Scientist: An aspartate on a target strand, flanked by a phenylalanine and a nearby proline, marks this site on the host attachment protein of Aerosticca soli.

The target sequence is MWFLVADNGRARVVEYRLPDKAWQEVACFDNPDAHLPVHEIARDRPPRVDESAAPGHHAIEPHTTPREKTAQQFARQLSDFLLKAAQENRYDKLVLVSPPRFLGVLREHLDEACKARLWDELQHDYTTLTFEELRDRLAKLELKF

The starting 69-residue minibinder is NNDDELKRIRVTLYFEDWDGGREERAMVLVGTAEEVKREARRLAREALAELRRAEPDKNWYYYFTLEEQ

Predicted complex (target, then binder):
Amino acid sequence: MWFLVADNGRARVVEYRLPDKAWQEVACFDNPDAHLPVHEIARDRPPRVDESAAPGHHAIEPHTTPREKTAQQFARQLSDFLLKAAQENRYDKLVLVSPPRFLGVLREHLDEACKARLWDELQHDYTTLTFEELRDRLAKLELKF
Amino acid sequence: NNDDELKRIRVTLYFEDWDGGREERAMVLVGTAEEVKREARRLAREALAELRRAEPDKNWYYYFTLEEQ
């Protein structure tokens, strides 16, 4: 069983193995752009002057903010990792542990192979805990099964 | 438990971009689990900064894996 513990800035993958009841941290992810000012994550975008698109210059309002685009990119990175691990049979059950907004982004980007293994979703932000603290919190959830 | 125990941990740093660019670096770090993670993150962020400067048109990102020896 794998736990993805994530917010829009960091993620950690923790394995729980039966029958040994062994806990192991497997991977750590950072979203390096999560705390940058918006103009830096936009990456030197040219001014919105599109002389070929319309006769009057106008601002094209994005459907998502730059901060939302960064979170979606991070969710795709996490989805790709989880898909590869699923194809390698590294887990049979997946639990998502994330605050509500990023949890929604994760679900939108998970491949169907990952969703087929989805066991539970927990609305917690545990990304900054030590491994021992995280294990103790997750073990309490495991005992309810 | 083992959080204060010194461990030998094989760390693999992965660097990827959306256009299929990939680089990895493997090493063994010695320290507590938290010290090893902190050092691995520091090394990965330094290497990421170098990659992004050298190839500013790419979306380089990183993760790392941990395997206790």

Colleague: That aspartate is target D30. All structures and binding effects here are computed, not measured, and may be mistaken.

Scientist: Each round edits the best binder so far, the parent sequence. Binder R41 forms a salt bridge with target D30. Should I expect R41→K to boost binding?

Colleague: No, expect a decline. K41 makes no lasting contact. Lysine keeps the charge, so arginine's reach and broad guanidinium group probably matter.

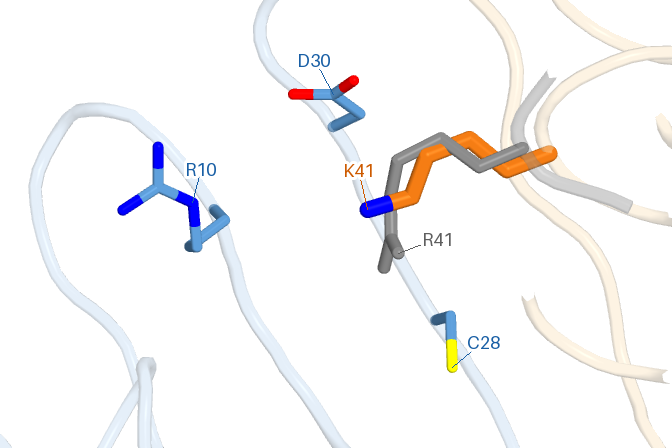
R41→K near target R10, C28 and D30, with the old side chain gray, the new one orange and target residues blue. The close-ups each come from a single predicted structure, whose polar contacts are dashed; the text follows the consensus of the predictions, so the two can differ.

Scientist: Binder E34 hydrogen-bonds to target F131's backbone, and binder Y63 rests against target F29 and F81. Which way do E34→K and Y63→M shift affinity?

Colleague: Sharply downward, in the prediction. No reliable bound arrangement emerges. Either the charge reversal or the lost aromatic ring could be responsible.

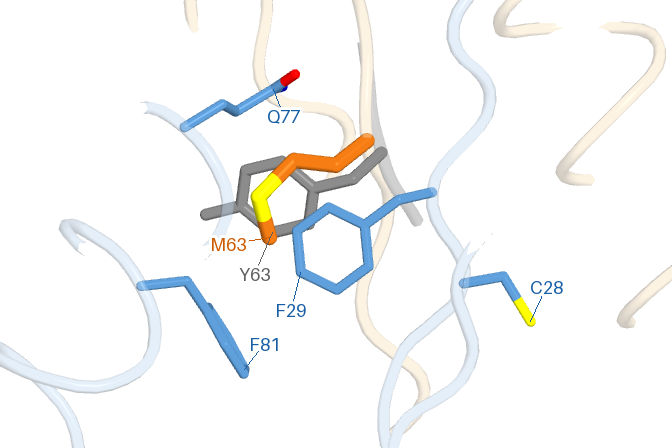
Y63→M beside target F29 and F81.

Scientist: Binder E16 has no stable contact, and Y61 grazes target Q77. Where does E16→Q with Y61→Q land relative to the parent sequence?

Colleague: Above it in predicted binding, so both edits carry forward. Q16 brushes target Q77, while Q61 lies against target P32 and hydrogen-bonds to D33. That bond may help, though neither edit is tested alone.

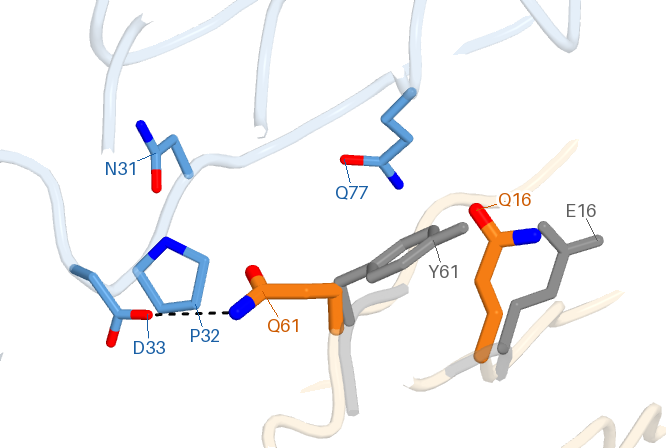
Y61→Q and E16→Q with target P32, D33 and Q77.

Scientist: Binder R41 and R52 pair with target D30 and D33, while binder Y63 meets the two phenylalanines. Should R41→P, R52→E and Y63→F boost binding?

Colleague: No, expect a steep decline, with no dependable pose. Proline may distort the binder's helix, and glutamate may repel target D33.

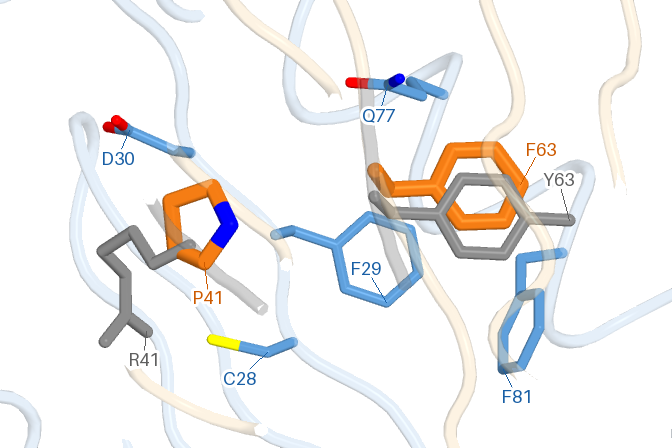
Y63→F and R41→P near target F29, D30 and F81.

Scientist: Binder K37 forms a salt bridge with target E25, F64 pairs backbones with target C28, and T65 touches target F81. Predict the direction for K37→V, F64→L and T65→N.

Colleague: Downward; affinity likely drops greatly. The binder's placement becomes uncertain, perhaps because the salt bridge and some strand packing go together.

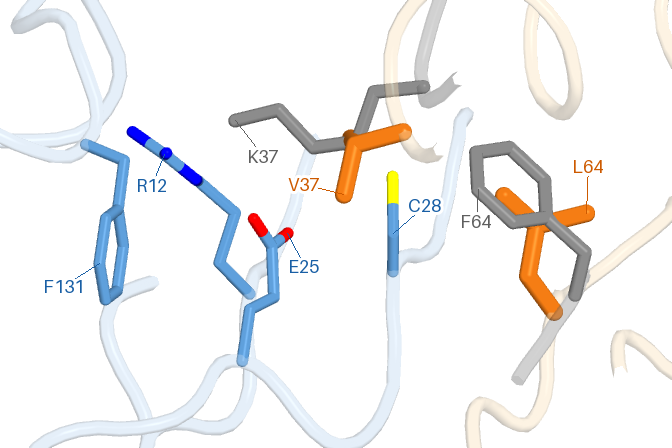
K37→V and F64→L near target E25 and C28.

Scientist: Binder E34 holds target F131's backbone, and R45 forms a salt bridge with target D30. Where does E34→A with R45→Y land?

Colleague: Below the parent sequence, as modelled. A34 loses its hydrogen bond, and Y45 offers target D30 a hydrogen bond without a countercharge. Either loss could matter.

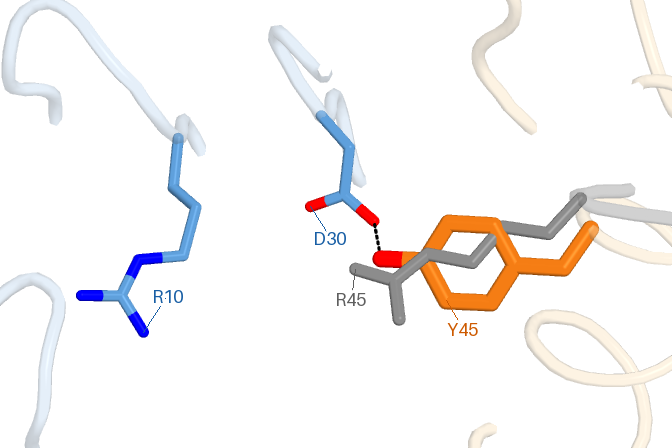
R45→Y beside target R10 and D30.

Scientist: Binder D3 pairs with target R135 but sits against the negative E132. Binder N1 and V30 have no regular partners. Should I expect a boost from N1→S, D3→P and V30→E?

Colleague: Yes, a boost is likely, and all three are kept. S1 hydrogen-bonds to target E132 and R135, P3 rests on E132, and binder E30 makes no lasting contact. Relief of charge repulsion may contribute.

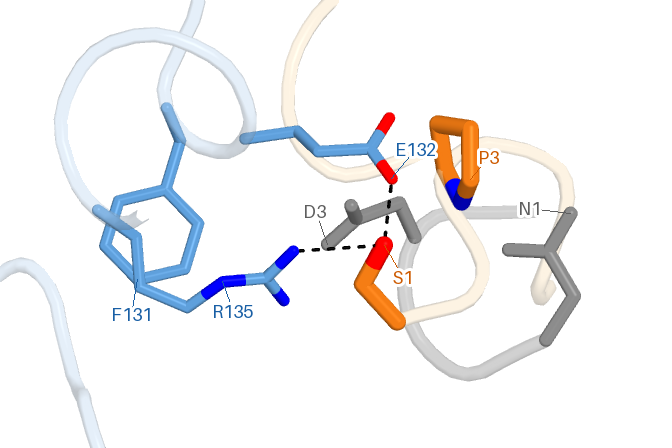
D3→P and N1→S near target E132 and R135.

Scientist: Binder E68 only skims target Q24. Which way does E68→T move affinity?

Colleague: Neither way; it is likely about unchanged, and the parent sequence stays. T68 has no steady partner, suggesting a peripheral position.

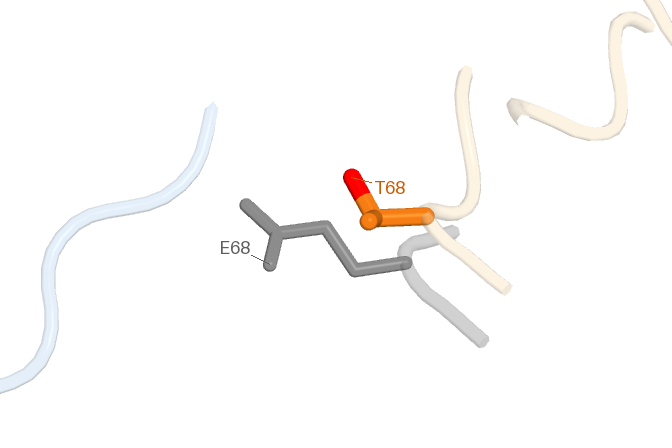
E68→T, with no target residue close enough to draw.

Scientist: Binder R41 still pairs with target D30. Where does R41→L land?

Colleague: Far below the parent sequence in predicted binding. Leucine hardly reaches D30 and cannot complement its charge, which points again to the salt bridge.

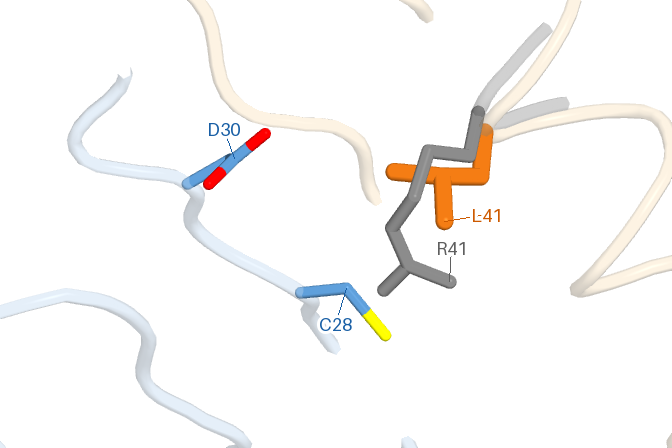
R41→L beside target C28 and D30.

Scientist: Binder Q16 grazes target Q77, L48 covers target P32, and L66 contacts target E25 and V26. Should Q16→N, L48→N and L66→I help?

Colleague: No, expect a large decline. There is no trustworthy pose to explain it, though polar asparagine seems a poor partner for the proline ring.

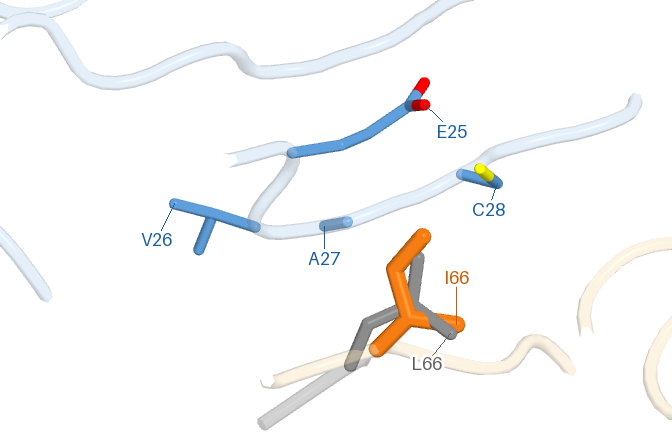
L66→I near target E25 and V26, with the variant laid onto the earlier design's pose.

Scientist: Binder K37 pairs with target E25, Y62 hydrogen-bonds to target D30 and Q77, and E67 brushes target Q24. Predict the direction for K37→D, Y62→R and E67→A.

Colleague: Affinity likely falls steeply, and the binder finds no convincing placement. Aspartate facing target E25 is one plausible cause.

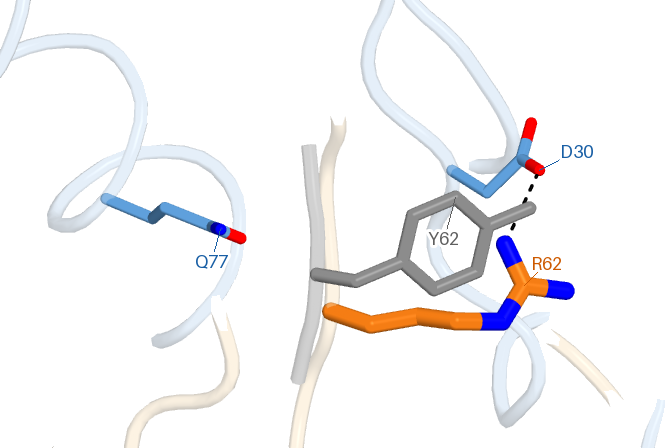
Y62→R beside target D30 and Q77.

Scientist: Binder N59 skims target D33 and Q73, Q61 hydrogen-bonds to target D33, and L66 lies along target E25 and V26. Where do N59→H, Q61→N and L66→R land?

Colleague: Far below the parent sequence, by prediction. R66 keeps the backbone bond to target V26 and gains a salt bridge to E25, but binder K37 stops packing there. H59 and N61 make only glancing contacts. The shorter N61 loses the D33 bond, which may contribute.

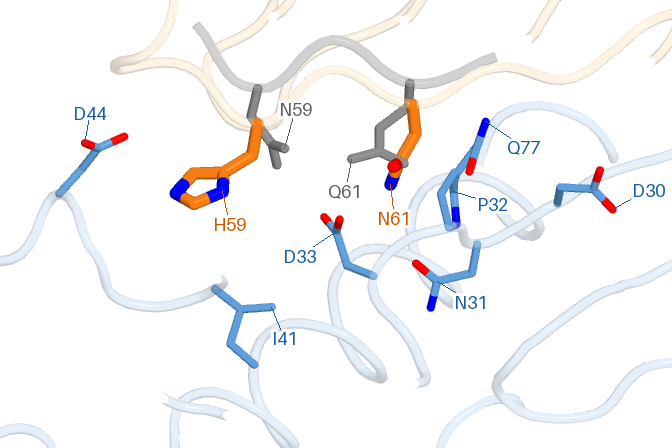
Q61→N and N59→H near target P32, D33, I41 and D44.

Scientist: Binder R41 pairs with target D30, while T65 lightly touches target V26, A27 and F81. Should R41→Y with T65→F boost binding?

Colleague: No, expect a decline. F65 settles against those three residues, but Y41 meets target C28 instead of D30. The added packing apparently cannot repay the lost salt bridge.

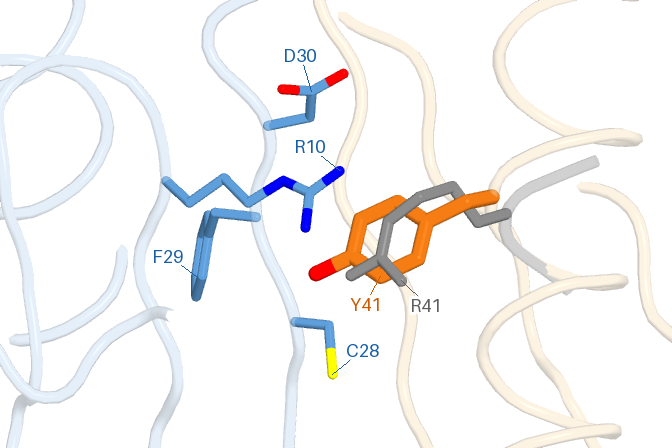
R41→Y near target C28 and D30.

Scientist: Binder Y63 sits on target F29 and F81, and F64 on target C28. Which way do Y63→W and F64→E shift affinity?

Colleague: A long way down, in the prediction, with no reliable pose. Tryptophan may crowd the phenylalanines, or glutamate may bury a charge.

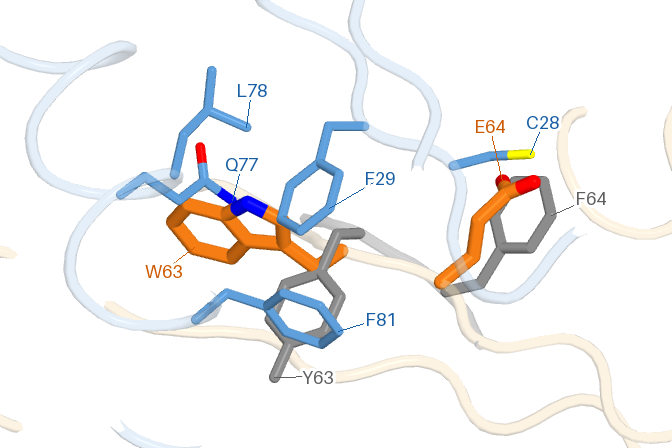
Y63→W and F64→E near target C28, F29 and F81, with the variant laid onto the earlier design's pose.

Scientist: Binder A33, on the helix, has no consistent target contact. Where does A33→H land?

Colleague: Above the parent sequence in predicted affinity, so it is kept. H33 hydrogen-bonds to target E25 and leans on F131. Its polar ring seems to serve two neighbors that alanine cannot reach.

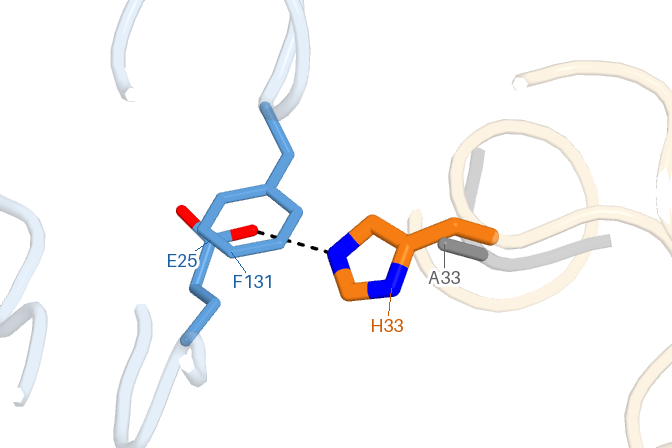
A33→H beside target E25 and F131.

Scientist: Binder R52 forms a salt bridge with target D33, and L66 contacts target E25 and V26. Should I expect a boost from R52→L and L66→Q?

Colleague: No, a decline is likely. Q66 keeps the backbone bond to target V26 and adds a hydrogen bond with Q24, but L52 has no steady partner. The missing salt bridge may be the cost.

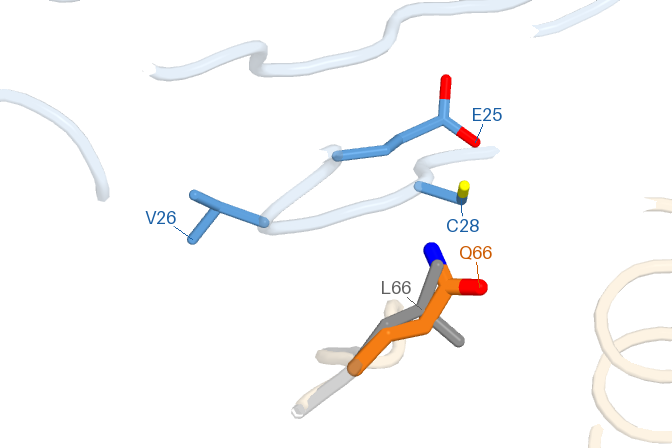
L66→Q near target E25, V26 and C28.

Scientist: Binder E34 meets target T130 and F131, K58 has no stable contact, and Y63 meets target F29 and F81. Predict the direction for E34→P, K58→R and Y63→F.

Colleague: Downward; affinity likely drops. F63 keeps both aromatic contacts, while P34 and R58 hold nothing steadily. That makes position 34 the likelier cause, without isolating it.

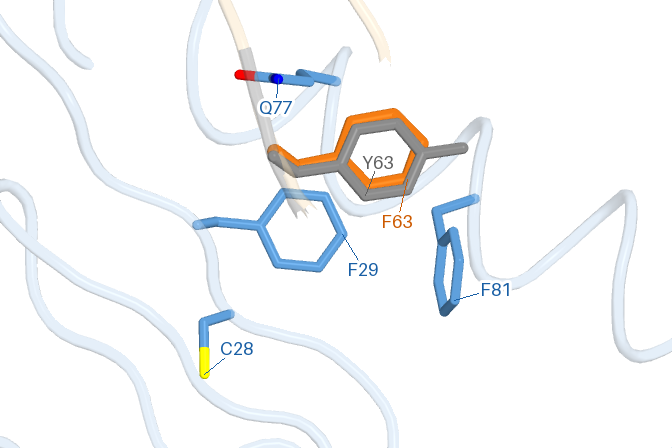
Y63→F beside target F29 and F81.

Scientist: Binder K37 pairs with target E25 and lies against C28, while binder T65 grazes target V26 and A27. Where does K37→G with T65→S land?

Colleague: Far below the parent sequence, as modelled. S65 keeps its light contacts, but G37 loses those of lysine. Glycine removes the salt bridge and may also loosen the helix.

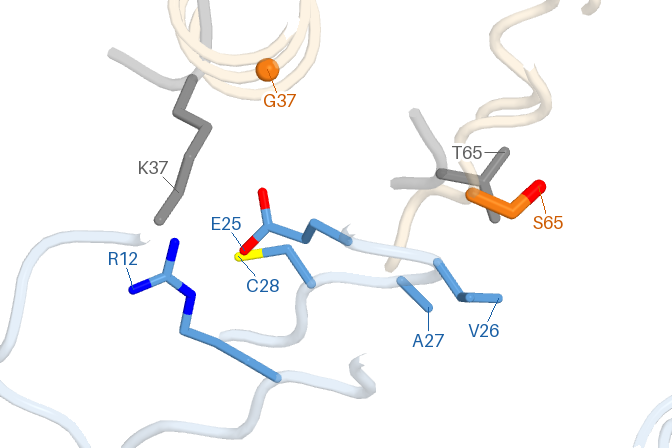
K37→G and T65→S near target E25, V26, A27 and C28.

Scientist: Which design comes out best overall?

Colleague: The one carrying N1→S, D3→P, E16→Q, V30→E, A33→H and Y61→Q. It is predicted to bind far better than the start, with a confidently modelled interface.

Its sequence is SNPDELKRIRVTLYFQDWDGGREERAMVLEGTHEEVKREARRLAREALAELRRAEPDKNWQYYFTLEEQ

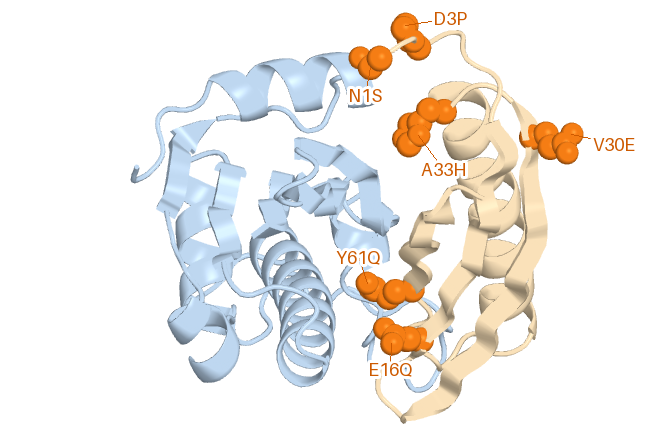
The final complex, with the target pale blue, the binder pale orange and side chains that differ from the start as orange spheres.

Scientist: So what does this target want from a binder?

Colleague: The predictions favor a helix that lines up positive side chains with the target's acids: K37 against E25, R41 and R45 against D30, and R52 against D33. The evidence is clearest for binder R41, where even lysine falls short. They also favor binder H33, reaching target E25 and F131, and keeping binder E34 by the F131 backbone and the nonpolar L48 over target P32.

Alongside the helix, binder F64 and L66 pair backbones with target C28 and V26, Y62 hydrogen-bonds to target D30, and an aromatic ring at binder position 63 covers target F29 and F81. The predictions argue against removing or reversing the helix's interface charges, putting proline or glycine at those positions, or placing a charge at position 64. Most of those warnings come from combined edits, so each position's share remains uncertain.